Substitutions in an antibody Fv modelled against ribosomal protein uS15

The target is the bacterial small ribosomal subunit protein uS15: MSLNSADKATIVKEYQRSDKDTGSPEVQVSIITSRIKYLTEHFKEHKKDFHSRRGLQELVNKRRKLLKYLKRTNEARYQTLIQSLELRDSY

The starting Fv is: VH: QVQLQESGPGLVKPSETLSLTCTVSGYSIGSDSYLGWIRQPPGKGLEWIGSIYPGGLKIYNPSLKTRVTISVDTSKNQFSLKLSSVTAADTAVYYCARGPIDMSGFRIVVRRAFDIWGQGTMVTVSS VL: QSALTQPPSASGSPGQSVTISCTGTSSDGLRLYYVSWYQQHPGKAPKLMIYEVSKRASGVPDRFSGSKSGNTASLTVSGLQAEDEADYYCSSVDSDERWVFGGGTKLTVL

The predicted pose of the binder on its target:
Amino acid sequence: MSLNSADKATIVKEYQRSDKDTGSPEVQVSIITSRIKYLTEHFKEHKKDFHSRRGLQELVNKRRKLLKYLKRTNEARYQTLIQSLELRDSY
Amino acid sequence: QVQLQESGPGLVKPSETLSLTCTVSGYSIGSDSYLGWIRQPPGKGLEWIGSIYPGGLKIYNPSLKTRVTISVDTSKNQFSLKLSSVTAADTAVYYCARGPIDMSGFRIVVRRAFDIWGQGTMVTVSS
Amino acid sequence: QSALTQPPSASGSPGQSVTISCTGTSSDGLRLYYVSWYQQHPGKAPKLMIYEVSKRASGVPDRFSGSKSGNTASLTVSGLQAEDEADYYCSSVDSDERWVFGGGTKLTVL
Repeated sequence: MSLNSADKATIVKEYQRSDKDTGSPEVQVSIITSRIKYLTEHFKEHKKDFHSRRGLQELVNKRRKLLKYLKRTNEARYQTLIQSLELRDSY
Repeated sequence: QVQLQESGPGLVKPSETLSLTCTVSGYSIGSDSYLGWIRQPPGKGLEWIGSIYPGGLKIYNPSLKTRVTISVDTSKNQFSLKLSSVTAADTAVYYCARGPIDMSGFRIVVRRAFDIWGQGTMVTVSS
Repeated sequence: QSALTQPPSASGSPGQSVTISCTGTSSDGLRLYYVSWYQQHPGKAPKLMIYEVSKRASGVPDRFSGSKSGNTASLTVSGLQAEDEADYYCSSVDSDERWVFGGGTKLTVL
């Protein structure tokens, strides 16, 4: 027995979508902001942890992309989000 | 072992503010999970009240939004609910619950499930 | 009225299978790819059984299974046992991360 290629692709696509769903832009920004705050405090005490520093930069970049996307596509949601998270309007 | 425990007054007078606290143990608030409040009137179904995510984003049930405040005190590892202007319709068992956020490196996946619940606390709104 | 509709009751004899439905509407924006199922015994907190349609929560026996077709999610309990007698709730989220619970189904084991 075997599933045809279309059926297999459909099943894989649905599971891949579930595994890749990171939440709405607002939820992702909120979670990333929490991680940035944690890692920023870490670097005040462990200035030579280069692996965690690269991780911080990647999170900052990801948040910037999400915020620019949200501002471009829905200004009202963007303004509500940055106000809620106390972020500067510099995106 | 992660545990959630609700606490607060079991009796609240109409028009006053219902105030509940969820104490979290075995896990630090603001890391790999989100938290929600869910209620259940006696003999009835479950109703979601609101959720809070790491970083401080709060999302409320639109039917309750004008009366609800959810907050976190990370120093006490506590998660709180305030519901203002209560009536008899707010009589219910109140649960706090958590949902997992899977992190692998910098990939973030929000699991849409409440996998750990408190035992619930009954709040009666009565004169 | 919940945007997720469940039958108010279901029943089966020990060893049989029972399926509980959970139907949304396309106009409510609920994302049935994230349906979860909760079991609740009287006086107890809900317990997560199934998440993301078909994934079993830790410690849940494989006689509990979930599926979805169109706008209806289903929980199937096979090999019914007395302890399966409980209320069962489906739940999902909309695009704004707002949660909705179904009205619940009381499962009776005869």

The starting design sits on the target helix carrying V27, S30 and I31 and on the nearby loop around D21. Numbering runs sequentially along each chain. Binder residues are marked VH or VL, and unmarked residues belong to the target. All structures and binding effects here are inferred by computation, not observed. Each candidate is compared with the template, the best design so far.

The first candidate changes VH Y to E at position 53 and G to M at position 56, and ranks far lower. In CDR-H2, VH Y53 rests on V27, while VH G56 grazes S30, S84 and L85. The variant cannot be placed reliably, so a charge against valine and crowding at the glycine are only possible explanations.

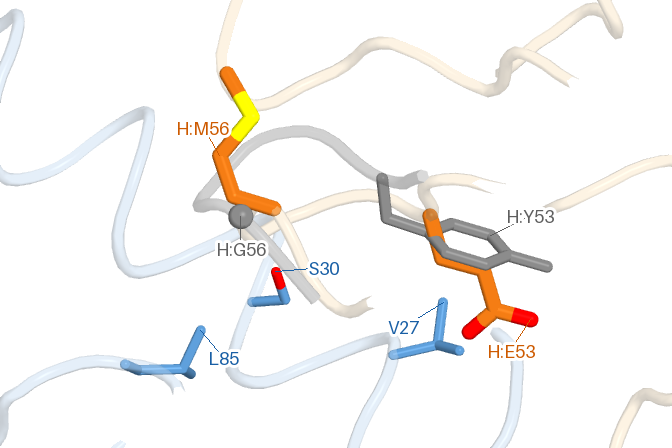
VH E53 and M56 are overlaid on the template's pose near V27, S30 and L85, with old side chains gray, new ones orange and target residues blue. Throughout, dashed lines are the polar contacts of just the one model drawn; the text counts only contacts that most of the models share.

Substituting VH R to S at position 111 and VL E to R at position 97 is predicted to weaken binding greatly. VH position 111 has no stable contact either way. VL E97, in CDR-L3, hydrogen-bonds to the S24 backbone and lies against V27. Arginine instead pairs with E26 but approaches R77, and that repulsion may help displace the Fv.

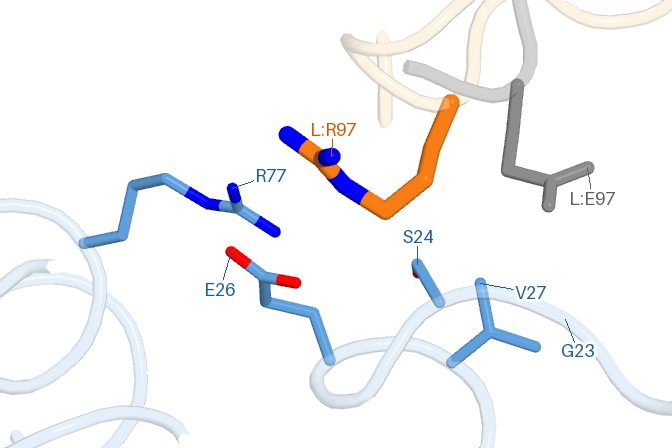
VL R97 is shown with S24, E26, V27 and R77.

With VH M to D at position 103 and VL R to Y at position 31, predicted binding is reduced. VH D103, in CDR-H3, replaces packing on R35 with a salt bridge, while VL Y31, in CDR-L1, gives up the salt bridge to D21. VH F106 also leaves G55 and E58. The new charge pair apparently does not repay these losses.

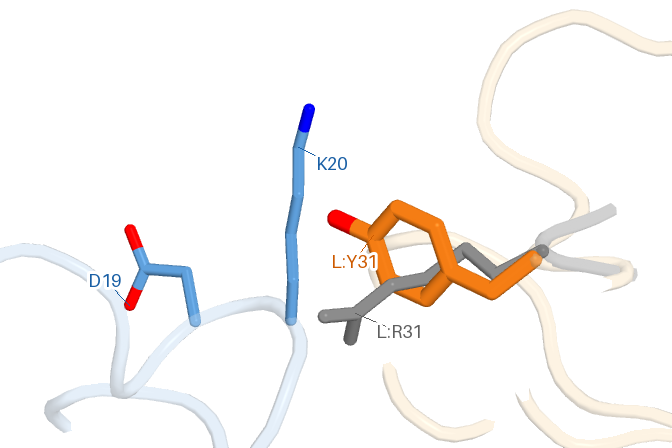
VL Y31 appears near D19 and K20, with the old binder overlaid on the new pose.

Changing VL Y to N at position 33 and E to Y at position 97 leaves predicted binding essentially unchanged. VL N33 lets go of R17, and VL Y97 still covers S24 and V27 without the hydrogen bond. Neither lost contact seems essential.

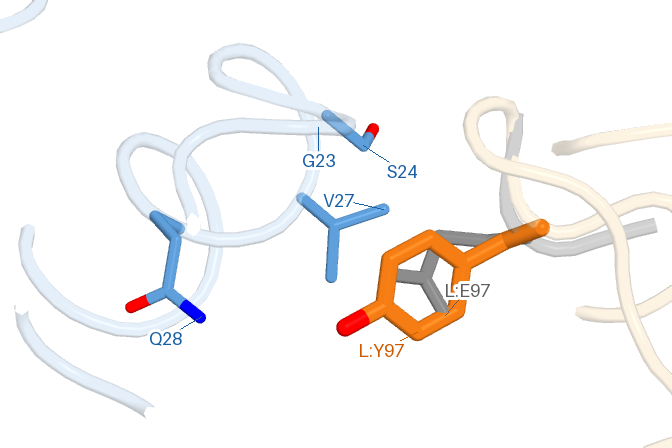
VL Y97 is drawn with G23, S24, V27 and Q28.

A candidate with VH G to S at position 55, I to Y at position 101 and F to H at position 106 underperforms badly in silico. In the template, VH G55 lies near S30 and S34, VH I101 contacts I31, and VH F106 contacts G55, E58 and L59. No dependable pose emerges to separate the effects.

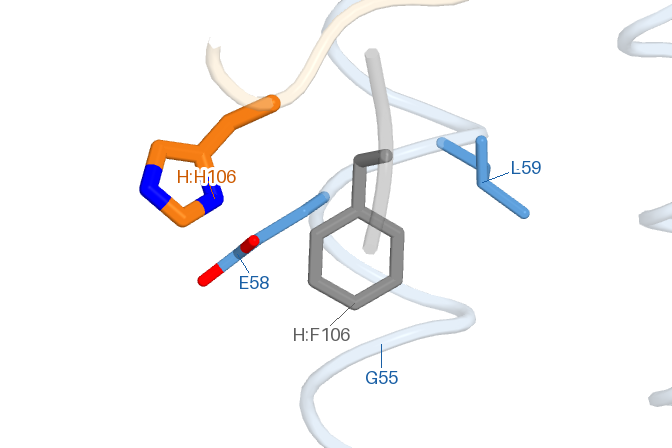
VH H106 is overlaid on the template's pose beside G55, E58 and L59.

With VH L to W at position 57 and VL Y to N at position 33, the modelled interaction gets stronger. The larger CDR-H2 side chain keeps leucine's contacts with E26, V27 and S30 and extends to T80, L81 and S84, while VL N33 again releases R17. The added packing plausibly helps in this shifted pose. Both substitutions enter the template.

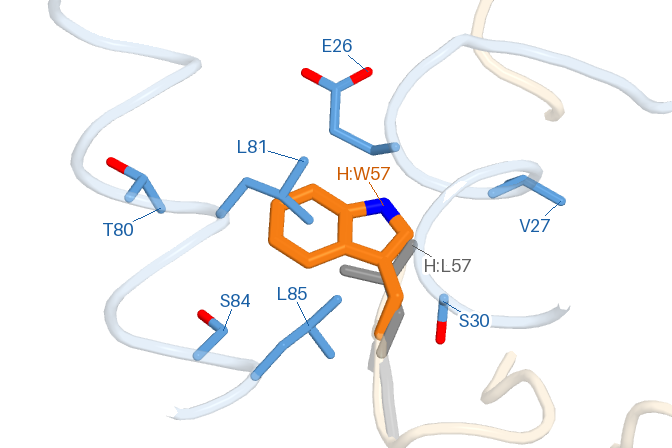
VH W57 is shown with E26, V27, S30, T80, L81 and S84.

Substituting VH F to M at position 106 and I to T at position 108 makes no appreciable difference to predicted binding. VH M106 touches E58 and L59 where the ring touched L39 and G55, and the smaller VH T108 keeps I31 but loses I32. This part of CDR-H3 appears tolerant.

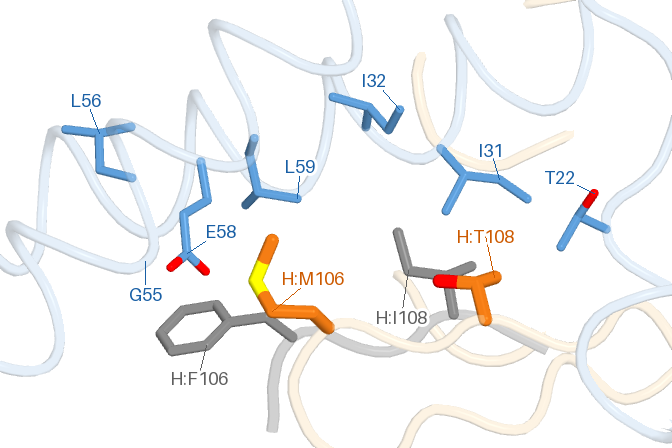
VH M106 and T108 appear with I31, I32, G55, E58 and L59.

The candidate with VH R to M at position 107 and VL D to Y at position 96 ranks higher. VH R107 has no stable partner in the template, whereas methionine packs against V12 and Y15, a surface suited to a nonpolar chain. VL Y96 trades a salt bridge with R77 for packing. As the pose moves, VH S104 reaches I11 and VH D115 bonds to the L3 backbone. This wider hold on the target's N-terminal region may explain the gain, and both substitutions are kept.

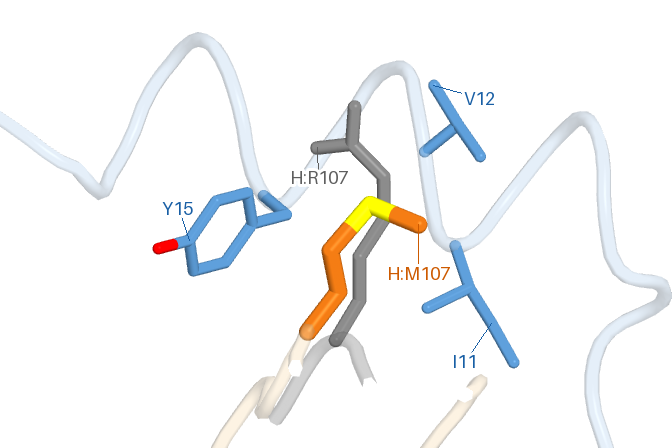
VH M107 is drawn with I11, V12 and Y15, with the old binder overlaid on the new pose.

Changing VH P to G at position 100, VH I to E at position 116 and VL A to Y at position 57 is predicted to weaken binding. VH P100 packs on L3, VH I116 meets S2, and VL A57 brushes L3, but no replacement holds a contact. CDR-H3 also leaves I11 and V12, suggesting that the N-terminal contacts support one another.

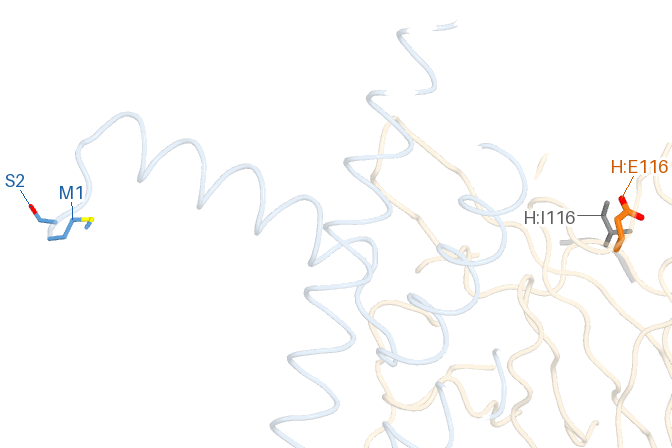
VH E116 is shown near M1 and S2.

With VL Y to H at position 34 and E to D at position 97, the candidate ranks about level. Histidine, in CDR-L1, hydrogen-bonds to the backbone of D21, which tyrosine only skims, and aspartate bonds to S24. Losses elsewhere, including VH M103 on R35, may offset these gains.

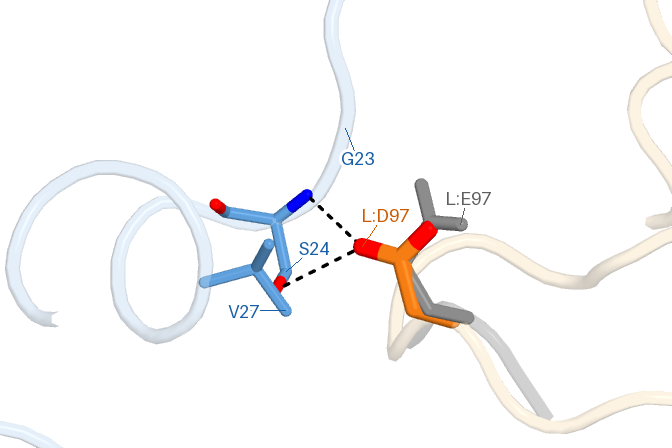
VL D97 appears with G23, S24 and V27.

Substituting VH G to T at position 55, VH I to Y at position 116 and VL S to A at position 95 sharply reduces predicted binding. VH T55 bonds to the backbone at S30 and S34, but VH P54 loses its backbone bond to I31, and VH G56 and W57 lose theirs to S30. A side chain here probably disturbs the close fit of CDR-H2. VH Y116 also leaves S2, while VL A95 retains its backbone bond to S24.

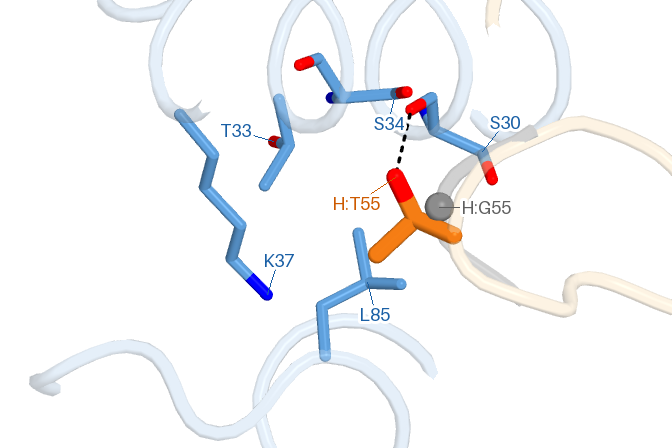
VH T55 is drawn with S30, T33, S34 and L85.

The candidate carrying VH Y to F at position 53 and M to R at position 107 underperforms in silico. VH F53 keeps V27 but loses I31. VH R107 fails to take over methionine's place on V12 and Y15, and contacts with L3 and I11 disappear, consistent with a nonpolar preference there.

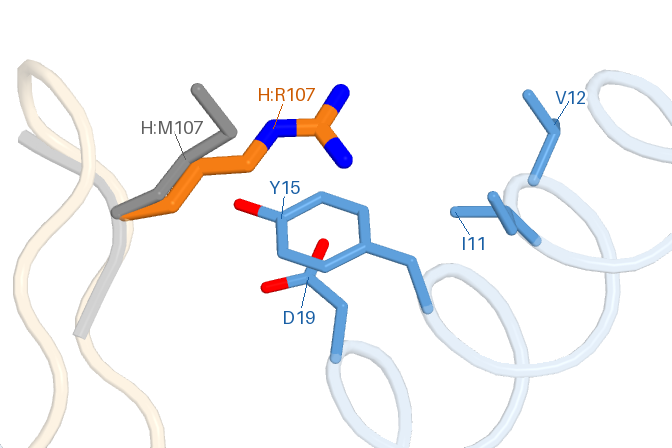
VH R107 is shown near I11, V12, Y15 and D19.

After VH M to V at position 107 and VL R to K at position 31, predicted binding is about the same. Valine packs against I11 and Y15, and lysine preserves the salt bridge to D21. Chemical character seems to count for more than exact shape at these positions.

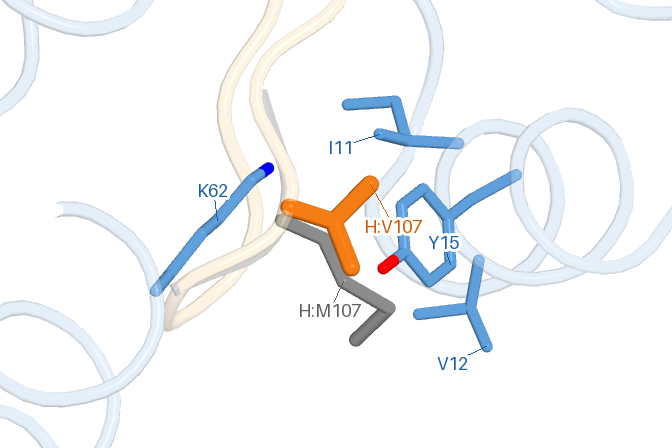
VH V107 appears with I11, V12 and Y15.

With VH G to S at position 55 and I to L at position 116, the modelled interaction gets much weaker. Serine bonds to the S30 backbone, but VH P54 and G56 again lose backbone bonds. VH L116 only grazes S2, and VH D115 loses its bond to L3. The recurring CDR-H2 disruption points toward the glycine substitution, though it is never tested alone.

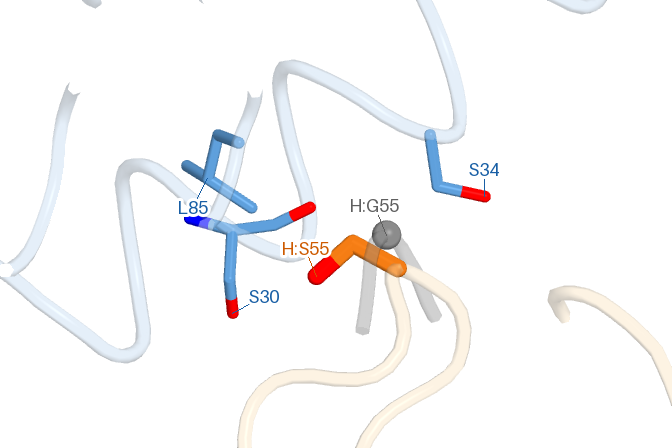
VH S55 is drawn with S30, S34 and L85.

A candidate combining VH W to L at position 57, VH S to T at position 104 and VL Y to H at position 34 outperforms the template in silico. Leucine gives up T80, L81 and S84, so that reach looks dispensable. Threonine, with its extra methyl group, touches K8 as well as I11, and histidine settles against D21. VH D102 also gains A6, and VH I108 bonds to T22. Credit cannot be divided, and all three substitutions are carried forward.

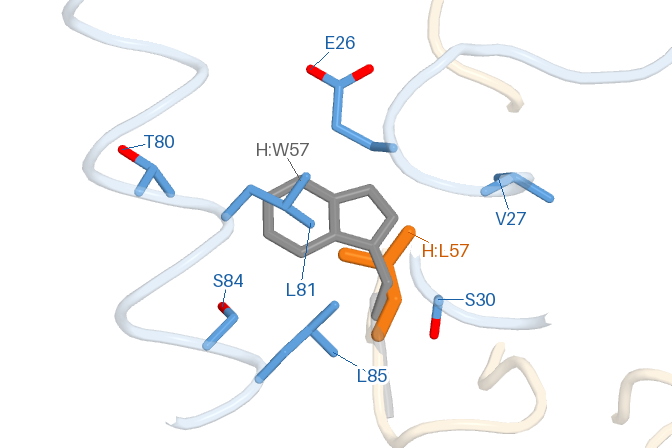
VH L57 is shown with E26, V27, S30, T80, L81 and S84.

Changing VH L to W at position 57, VH R to L at position 111 and VL Y to W at position 96 is predicted to weaken binding substantially. VH W57 regains its broad footprint, and VL W96 sits closer on R77. However, VH L111 cannot replace the salt bridge that arginine now makes with E14, and CDR-H3 slips from A6 and I11. Losing that charge pair is a plausible cause.

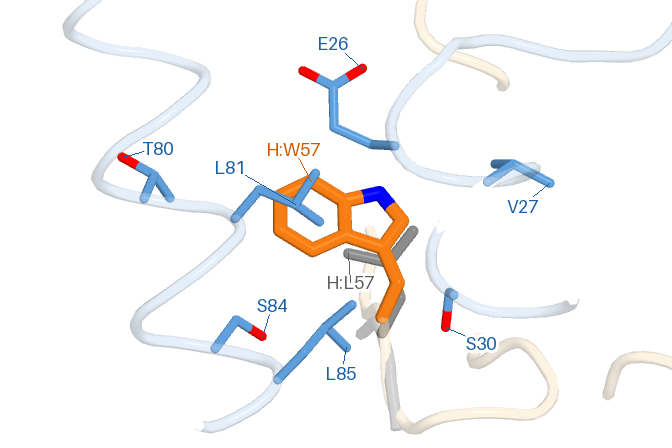
VH W57 appears with E26, V27, S30, T80, L81 and S84.

With VH V to T at position 109 and VL H to Y at position 34, the candidate ranks much lower. The more polar VH T109 leaves Y15 and T22 for D21. VL Y34 adds hydrogen bonds to the K20 and D21 backbone, yet contacts with L3, A6 and I11 vanish. The new bonds apparently cannot compensate for the lost packing.

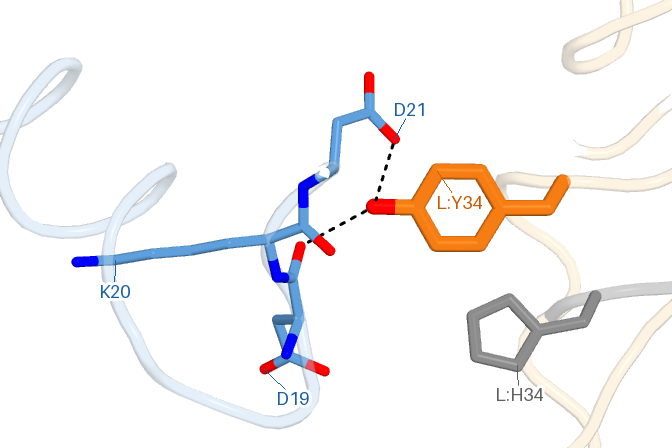
VL Y34 is drawn with D19, K20 and D21.

The best design overall carries VH T104 and M107 with VL N33, H34 and Y96, and ranks far above the start: VH: QVQLQESGPGLVKPSETLSLTCTVSGYSIGSDSYLGWIRQPPGKGLEWIGSIYPGGLKIYNPSLKTRVTISVDTSKNQFSLKLSSVTAADTAVYYCARGPIDMTGFMIVVRRAFDIWGQGTMVTVSS VL: QSALTQPPSASGSPGQSVTISCTGTSSDGLRLNHVSWYQQHPGKAPKLMIYEVSKRASGVPDRFSGSKSGNTASLTVSGLQAEDEADYYCSSVDSYERWVFGGGTKLTVL

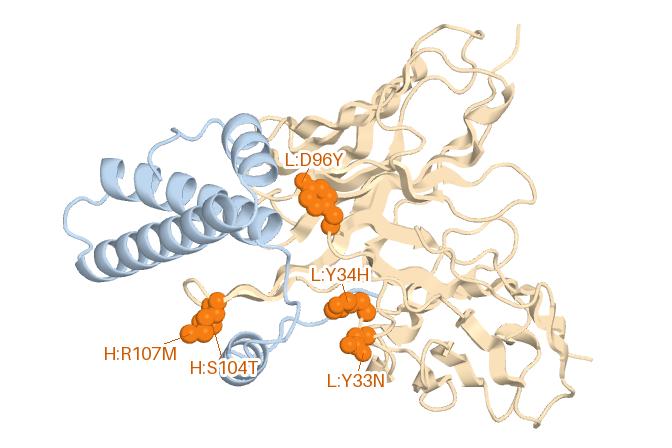
The final complex shows the target in pale blue, the binder in pale orange and side chains differing from the start as orange spheres.

The predictions favor a binder that holds both the helix around S30 and the target's N-terminal region. On the helix, they favor VH Y53 and L57 against V27, VH P54 and I101 against I31, and glycine at VH position 55, which seems to permit close backbone bonding. Toward the N-terminus, they favor VH P100 on L3, I116 on S2, T104 on K8 and I11, and nonpolar side chains at VH positions 107 and 109 against Y15. Positive charges suit the acidic residues, with VH R111 at E14 and VH R112 at D21, where VL H34 also packs.

The predictions argue against side chains at VH position 55, arginine at VH position 107 or VL position 97, and polar contacts gained at the cost of N-terminal packing. Since every candidate combines substitutions, each single-position preference remains an inference.